# Side-chain replacements in a nanobody against HigB

The target is HigB, the toxin of a toxin-antitoxin system from Pseudomonadota.

Target sequence: MILNFKNKDLRDFFQTGKSSKIAPDLQKRIMGRLDVLDQINNLAELKSVPGFKFHSLNGFDPTRYTIHVNGPWCITFEFSEGDVAQVDLEQYH

Starting nanobody, numbered sequentially rather than by an antibody scheme: EVQLVESGGGLVQPGGSLTLSCAASGSIYSMDTMAWYRQAPGKKRELVAEIDDDGSAYYMDSVKGRFTISRDNAKNSVYLQMNSLRAEDTAVYYCAALIFVIGGGAGVHWGQGTLVTVSS

The predicted pose of the binder on its target:
Amino acid sequence: MILNFKNKDLRDFFQTGKSSKIAPDLQKRIMGRLDVLDQINNLAELKSVPGFKFHSLNGFDPTRYTIHVNGPWCITFEFSEGDVAQVDLEQYH
Amino acid sequence: EVQLVESGGGLVQPGGSLTLSCAASGSIYSMDTMAWYRQAPGKKRELVAEIDDDGSAYYMDSVKGRFTISRDNAKNSVYLQMNSLRAEDTAVYYCAALIFVIGGGAGVHWGQGTLVTVSS
Repeated sequence: MILNFKNKDLRDFFQTGKSSKIAPDLQKRIMGRLDVLDQINNLAELKSVPGFKFHSLNGFDPTRYTIHVNGPWCITFEFSEGDVAQVDLEQYH
Repeated sequence: EVQLVESGGGLVQPGGSLTLSCAASGSIYSMDTMAWYRQAPGKKRELVAEIDDDGSAYYMDSVKGRFTISRDNAKNSVYLQMNSLRAEDTAVYYCAALIFVIGGGAGVHWGQGTLVTVSS
């Protein structure tokens, strides 16, 4: 389950279903991805989700992971003992 | 309440073609990414191709140029056109999708699989 967010706008969107800060054409894809992250019990479950392109990011302690949203947009997070934390919405080039 | 059903599998000779179809039914609000996976005997299941809701497609290296994934959003369906088939393409092919369910959230749904056998 998601314990907390690094991105406050993303947290507010997850909690309310509404955002003026997140592009409208990304909102459904982001909410669906957050729903999946809130439901997982282990990281292996993310390897079989269509479109996620799940992998770890180098250079972080604790380890951060990424899943793909669209184009350059990704959701990043930490994972420990069944819980997702420090969820962020980032651009990668 | 949501079901994915694959069809179009069968026996085909090397160099032949098949079209796989997968239709989703049930209480579906919308479809996100749809994909085809396959599992050959004694091997782990692997992603073959996927297509996003905007039509962007991705393929595993060994099928690039031979397979084409497409979708029909009006029918909640995904297709895999398989050309120039080889013996190593022999596997059970599974449809999978990230689906928004009416009255629920998003989740991953899987079909039962359709067998493709490539043999002379």

Every structure and binding outcome described here is a computational prediction, not a measurement.

## Thr33Met

The binder's Thr33, in CDR1, rests against Pro50 and Gly51 of a target loop. After its replacement by methionine, predicted binding deteriorates sharply. The variant cannot be placed reliably on the target, perhaps because the longer side chain has no room. The starting design remains the parent sequence.

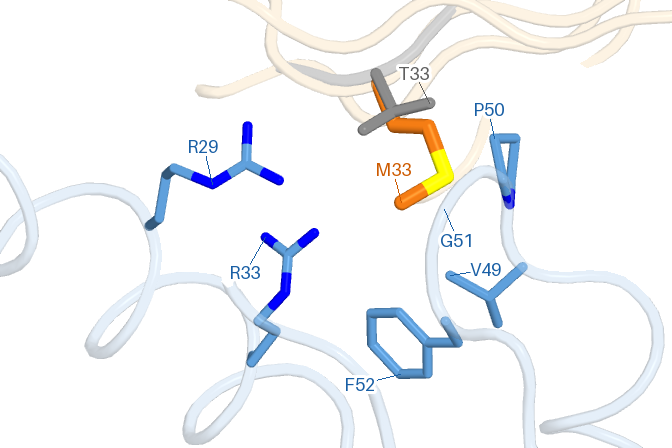
Thr33Met is overlaid on the parent's pose, with the old side chain gray, the new one orange, and target residues including Pro50 and Gly51 blue. The close-ups each come from a single predicted structure, whose polar contacts are dashed; the text goes by what most predictions agree on, which may be fewer bonds.

## Val108Trp

Tryptophan replaces Val108 of CDR3, which lies against the target's Val49 and Pro50. Set against the parent sequence, the variant is computed to be far worse and is dropped. No dependable binding arrangement emerges, and the likely cause is a double ring too bulky for the space valine fills.

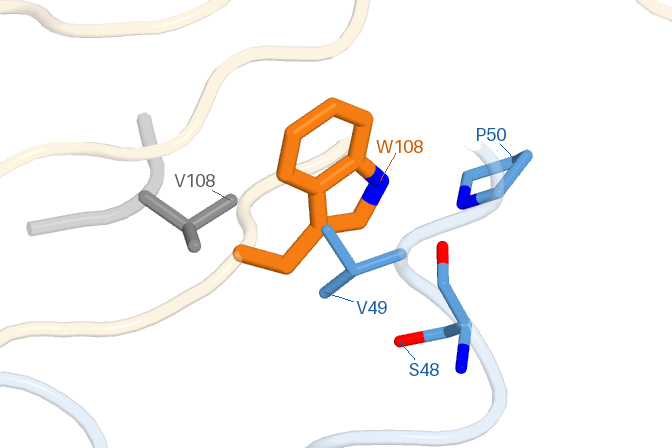
Val108Trp is shown with target residues Ser48, Val49 and Pro50.

## Tyr58Leu

Tyr58 in CDR2, which leans on the target's Lys53, becomes leucine. One would expect this variant to bind about as tightly as the parent sequence, which is retained. Leucine only grazes Lys53, and the binder's Val108 loses touch with target Pro50, suggesting that neither contact is essential.

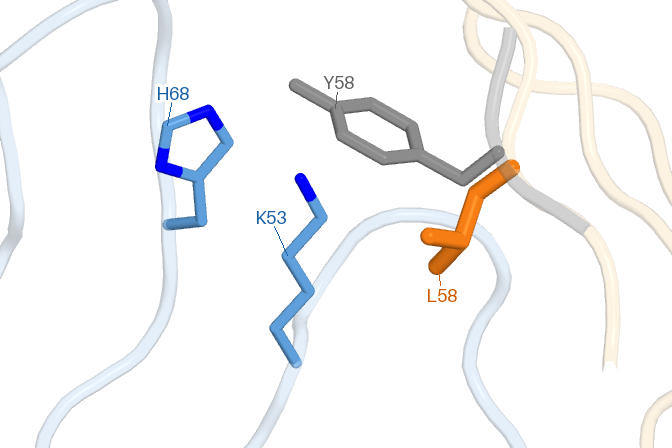
Tyr58Leu appears beside target residues Lys53 and His68.

## Gly105Arg

Arginine replaces Gly105, a CDR3 residue that just brushes the target's Asp35. Predicted binding improves greatly, and this variant becomes the parent sequence.

Arg105 lies against Asp35 and Asp38 on a target helix and forms salt bridges with both. Elsewhere, the binder's Ala106 gains a backbone hydrogen bond to target Gln39, while its Val108 slips off target Pro50. The aspartates sit about one helical turn apart, so a long, positively charged side chain can reach both, which probably explains the gain.

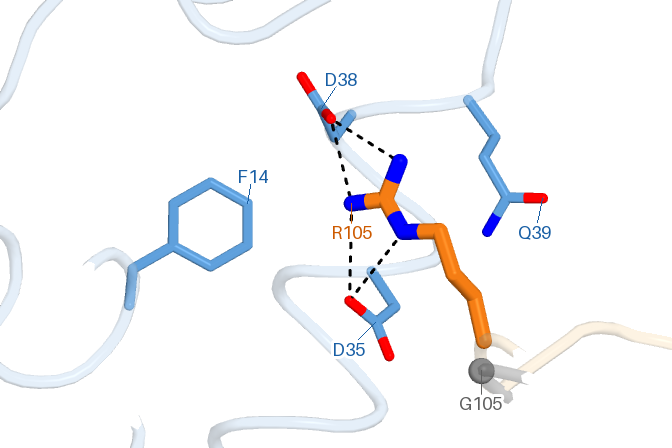
Gly105Arg is shown with target residues Phe14, Asp35, Asp38 and Gln39.

## Arg105Thr

The new Arg105, paired with the target's Asp35 and Asp38, is exchanged for threonine. The computed result is worse than for the parent sequence, so arginine stays. Threonine touches Asp35 and hydrogen bonds to target Gln39, but these neutral contacts apparently cannot make up for the salt bridges.

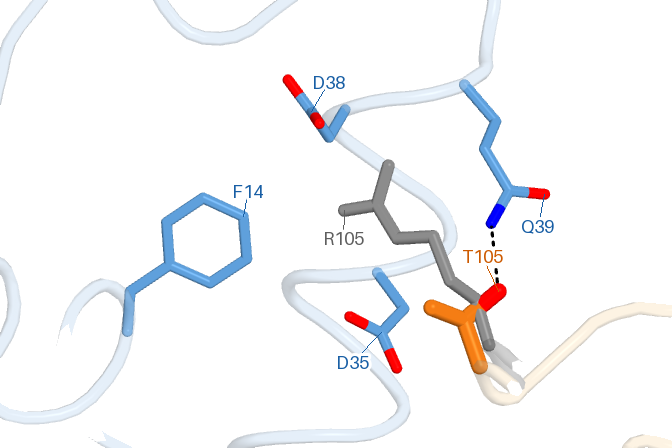
Arg105Thr is drawn among target residues Phe14, Asp35, Asp38 and Gln39.

## Ala35Leu

Leucine replaces the binder's Ala35, a CDR1 residue that meets the target's Pro50. This variant would be expected to bind far more weakly than the parent sequence and is set aside. Its position on the target is uncertain. A plausible reading is that a methyl group fits beside the proline, whereas leucine crowds it.

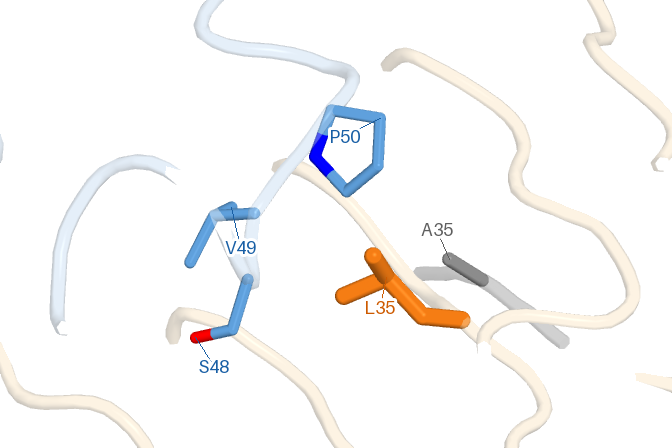
Ala35Leu appears with target residues Ser48, Val49 and Pro50.

## Phe100Arg

Phe100 in CDR3 lies over Lys28 and Gly32 of the target helix. After its replacement by arginine, modelled binding remains comparable, and the parent sequence is unchanged.

Arg100 finds no lasting partner. The binder's Ser30 loses its hydrogen bond to target Lys28, while its Val108 regains target Pro50. Either these changes offset each other or the phenyl ring contributes less than its location suggests.

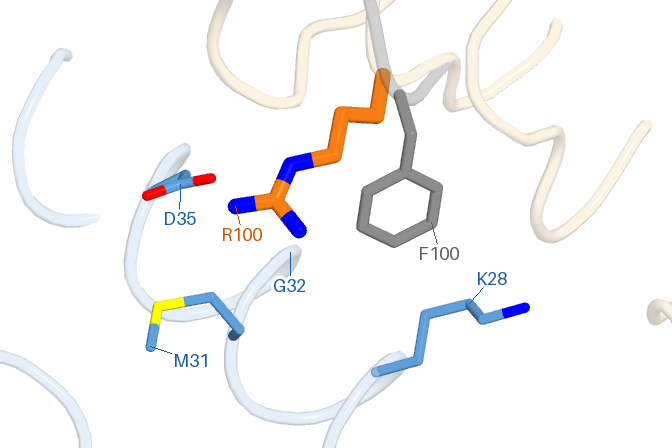
Phe100Arg is shown with target residues Lys28, Met31, Gly32 and Asp35.

## Arg105Tyr

Tyrosine takes the place of Arg105, the CDR3 partner of target Asp35 and Asp38. Relative to the parent sequence, the prediction is worse, and arginine is again kept. The ring rests on Asp35 but forms no salt bridge. Together with the threonine result, this suggests that the site rewards positive charge more than bulk or a hydroxyl group.

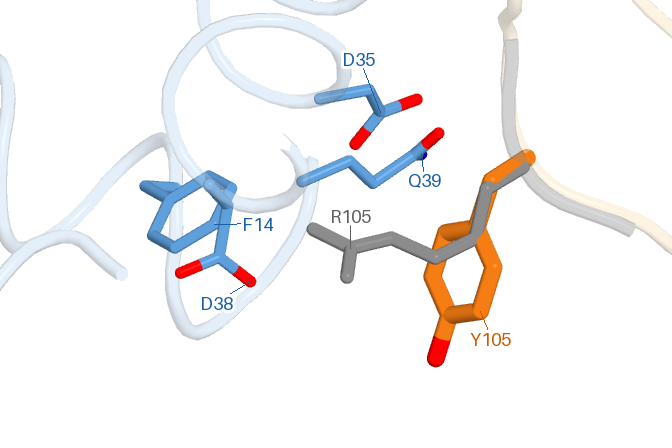
Arg105Tyr is drawn with target residues Phe14, Asp35, Asp38 and Gln39.

## Asp54Phe

Asp54 in CDR2, which has no consistent contact with the target, becomes phenylalanine. One would expect much the same binding as for the parent sequence, which stays in place. Phe54 settles against the target's Arg29, so an added contact need not bring a net benefit.

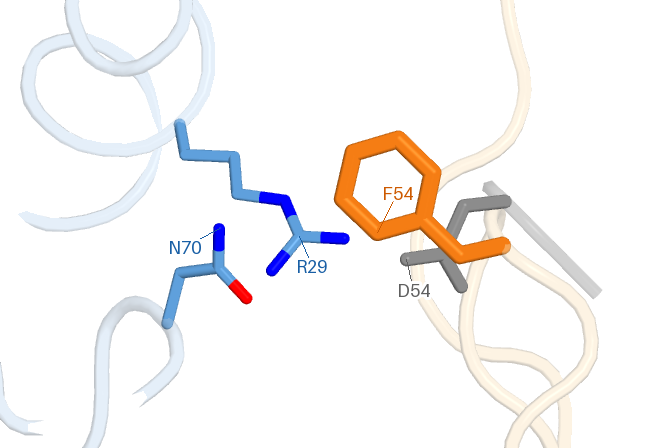
Asp54Phe appears near target residues Arg29 and Asn70.

## Asp54Gly

The same Asp54, still without a target partner, is replaced by glycine. Predicted binding improves, and the replacement is carried forward.

Gly54 has no persistent target contact either, so contacts do not explain the result. Charge removal alone seems insufficient, since phenylalanine also removes it. Glycine can adopt backbone angles that other residues resist, which may let CDR2 turn more comfortably.

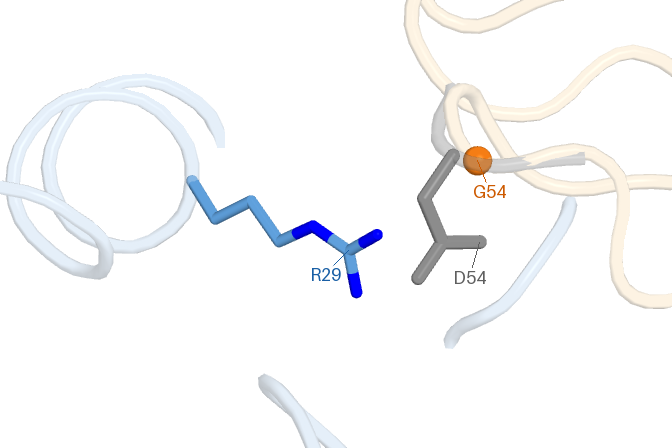
Asp54Gly is shown with target residue Arg29.

## Met31Ile

Isoleucine replaces the binder's Met31, a CDR1 residue with no regular hold on the target. The variant is computed to be better than the parent sequence and takes its place.

Ile31 likewise makes no stable contact, but the binder's Asp52 now nestles against target Arg29, and its Tyr58 recovers contact with target Lys53. The effect is probably indirect, with the branched side chain perhaps helping to position the neighboring loops.

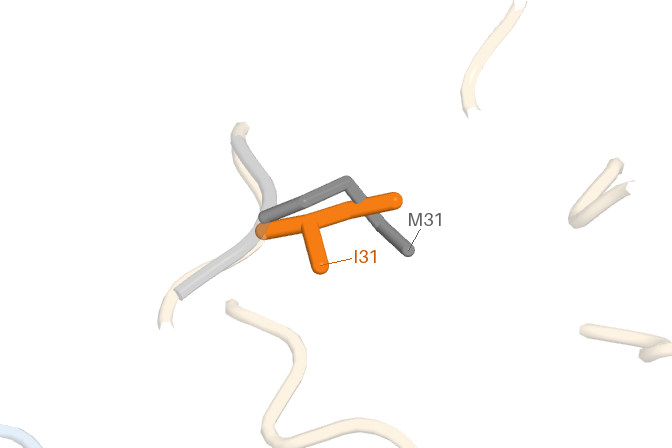
Met31Ile is shown with no target residue near enough to draw.

## Glu50His

Glu50 in CDR2 hydrogen bonds to the backbone of the target's Gly51. With histidine here, modelled binding deteriorates greatly, so glutamate is retained.

His50 touches Gly51 without the hydrogen bond. The binder's Thr33, Asp52 and Tyr58 also lose their packing against target Gly51, Arg29 and Lys53, respectively. A carboxylate is a good acceptor for a backbone NH, and this bond may keep the surrounding interface aligned.

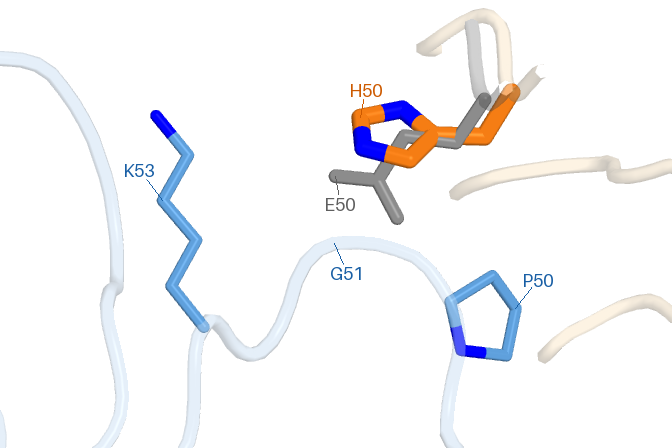
Glu50His appears with target residues Pro50, Gly51 and Lys53.

## Thr33Ile

Thr33 of CDR1, seated against target Pro50 and Gly51, now becomes isoleucine. One would expect far weaker binding than for the parent sequence, and the replacement is discarded.

Ile33 keeps Pro50 but loses Gly51. The binder's framework Tyr37 gains contact with that proline, while its Asp52, Tyr58 and Val108 lose packing against target Arg29, Lys53 and Pro50, respectively. Methionine and isoleucine are both larger than threonine and lack its hydroxyl, so size, polarity or both may matter.

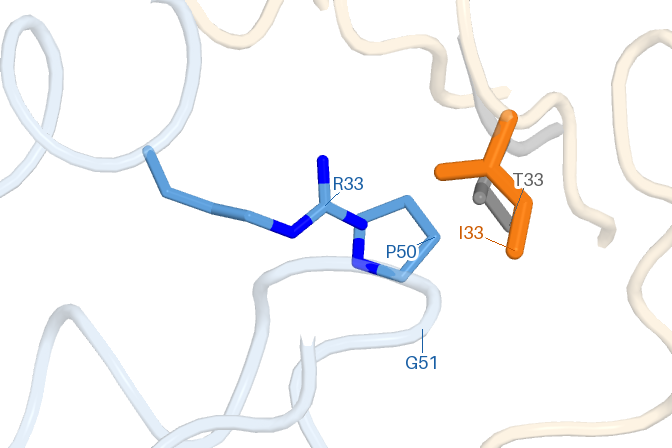
Thr33Ile is drawn with target residues Arg33, Pro50 and Gly51.

## Asp52Ile

Asp52 in CDR2 lies against the target's Arg29 and forms a salt bridge with it. After replacement by isoleucine, predicted binding deteriorates, and the parent sequence stands.

Ile52 hardly reaches Arg29. The binder's Asp53 also loses its salt bridge to that arginine, although its Asp32 gains one, and its Tyr58 leaves target Lys53. The acidic CDR2 pair seems to hold Arg29 better than this rearrangement does.

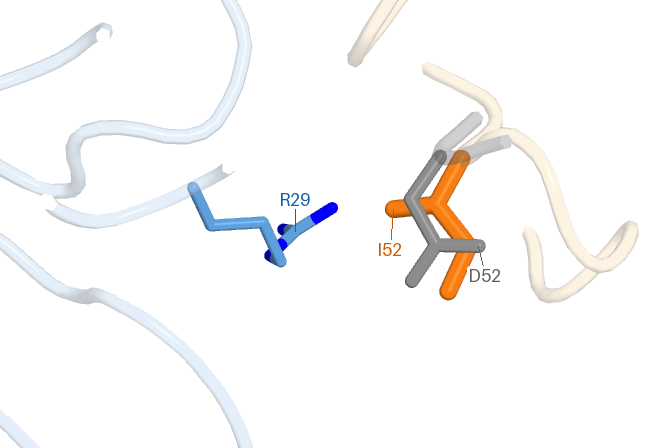
Asp52Ile is shown beside target residue Arg29.

## Ala106Phe

Phenylalanine replaces Ala106 of CDR3, which sits against target Gly32 and Asp35 and makes backbone hydrogen bonds to target Asp35 and Gln39. The computed outcome is far worse than for the parent sequence, so alanine stays.

Phe106 keeps Gly32 and the Gln39 bond and reaches target Lys28, but loses Asp35. The binder's Phe100 also loses Lys28 and Gly32. The two rings probably compete for one patch of helix, whereas alanine lets the loop lie close.

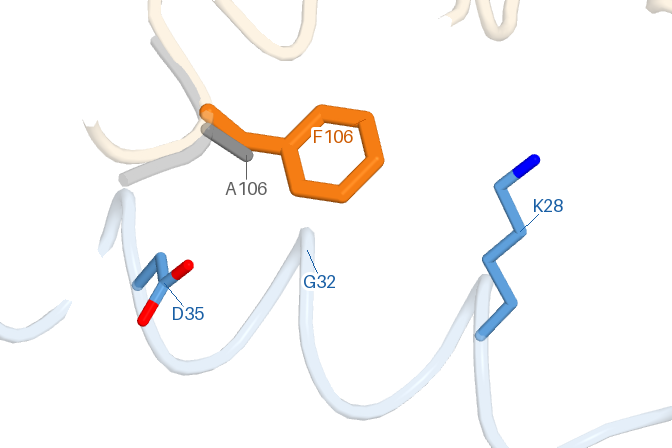
Ala106Phe appears with target residues Lys28, Gly32 and Asp35.

## Val108Met

Val108 of CDR3, which touches both target Val49 and Pro50 in the current parent sequence, becomes methionine. One would expect this variant to bind far more weakly, and it is not kept.

Met108 retains both partners, and the binder's Glu50 gains contact with target Pro50. However, binder Thr33, Asp52 and Tyr58 lose packing against target Gly51, Arg29 and Lys53, respectively. As with tryptophan, excess size is the likely problem, here apparently disturbing the fit elsewhere.

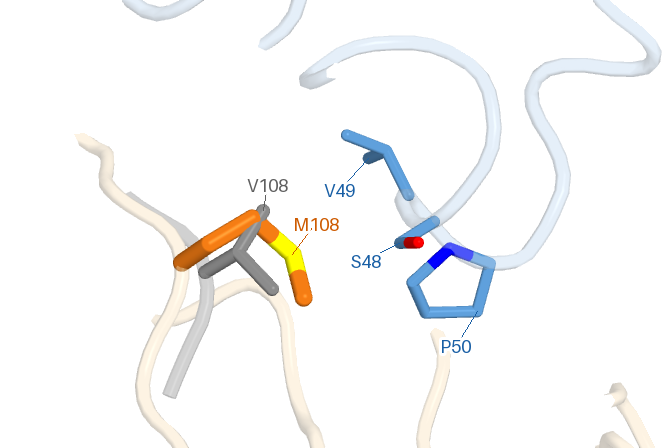
Val108Met is drawn with target residues Ser48, Val49 and Pro50.

## Met31Ile, Asp54Gly and Gly105Arg together

The best design in the series carries these three replacements. It is predicted to bind far better than the starting nanobody, and its interface is modelled with confidence.

Final sequence: EVQLVESGGGLVQPGGSLTLSCAASGSIYSIDTMAWYRQAPGKKRELVAEIDDGGSAYYMDSVKGRFTISRDNAKNSVYLQMNSLRAEDTAVYYCAALIFVIGGRAGVHWGQGTLVTVSS

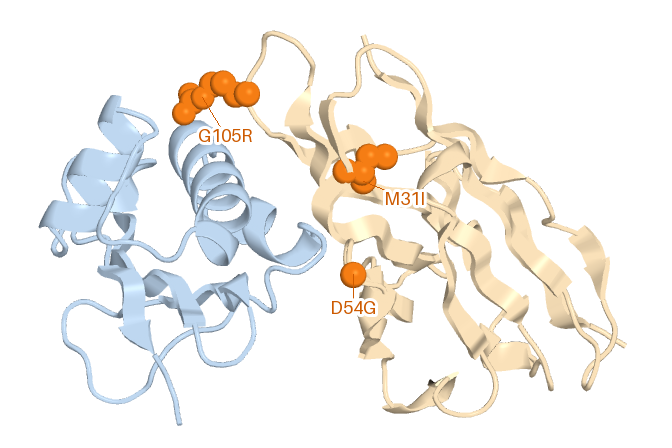
The whole final complex shows the target in pale blue and the binder in pale orange, with side chains that differ from the start as orange spheres.

## What HigB wants from a binder

The predictions favor matching charges along the target helix. Arginine at binder position 105 pairs with target Asp35 and Asp38 and gives the largest gain. Binder Asp52 and Asp53 meet target Arg29, and binder Asp32 meets target Arg33, although only Asp52 of these three is tested.

Around the target's Val49, Pro50 and Gly51, they favor the binder's compact Thr33, Ala35 and Val108, with its Glu50 hydrogen bonding to the target backbone. Small size likewise suits binder Ala106 against the helix. Away from direct contact, isoleucine is preferred at binder position 31 and glycine at 54, while positions 58 and 100 each tolerate the one replacement tried.

The changes to avoid in the binder, by these predictions, are added bulk at 33, 35, 106 or 108, loss of the hydrogen bond at 50, and removal of the charge at 52 or 105.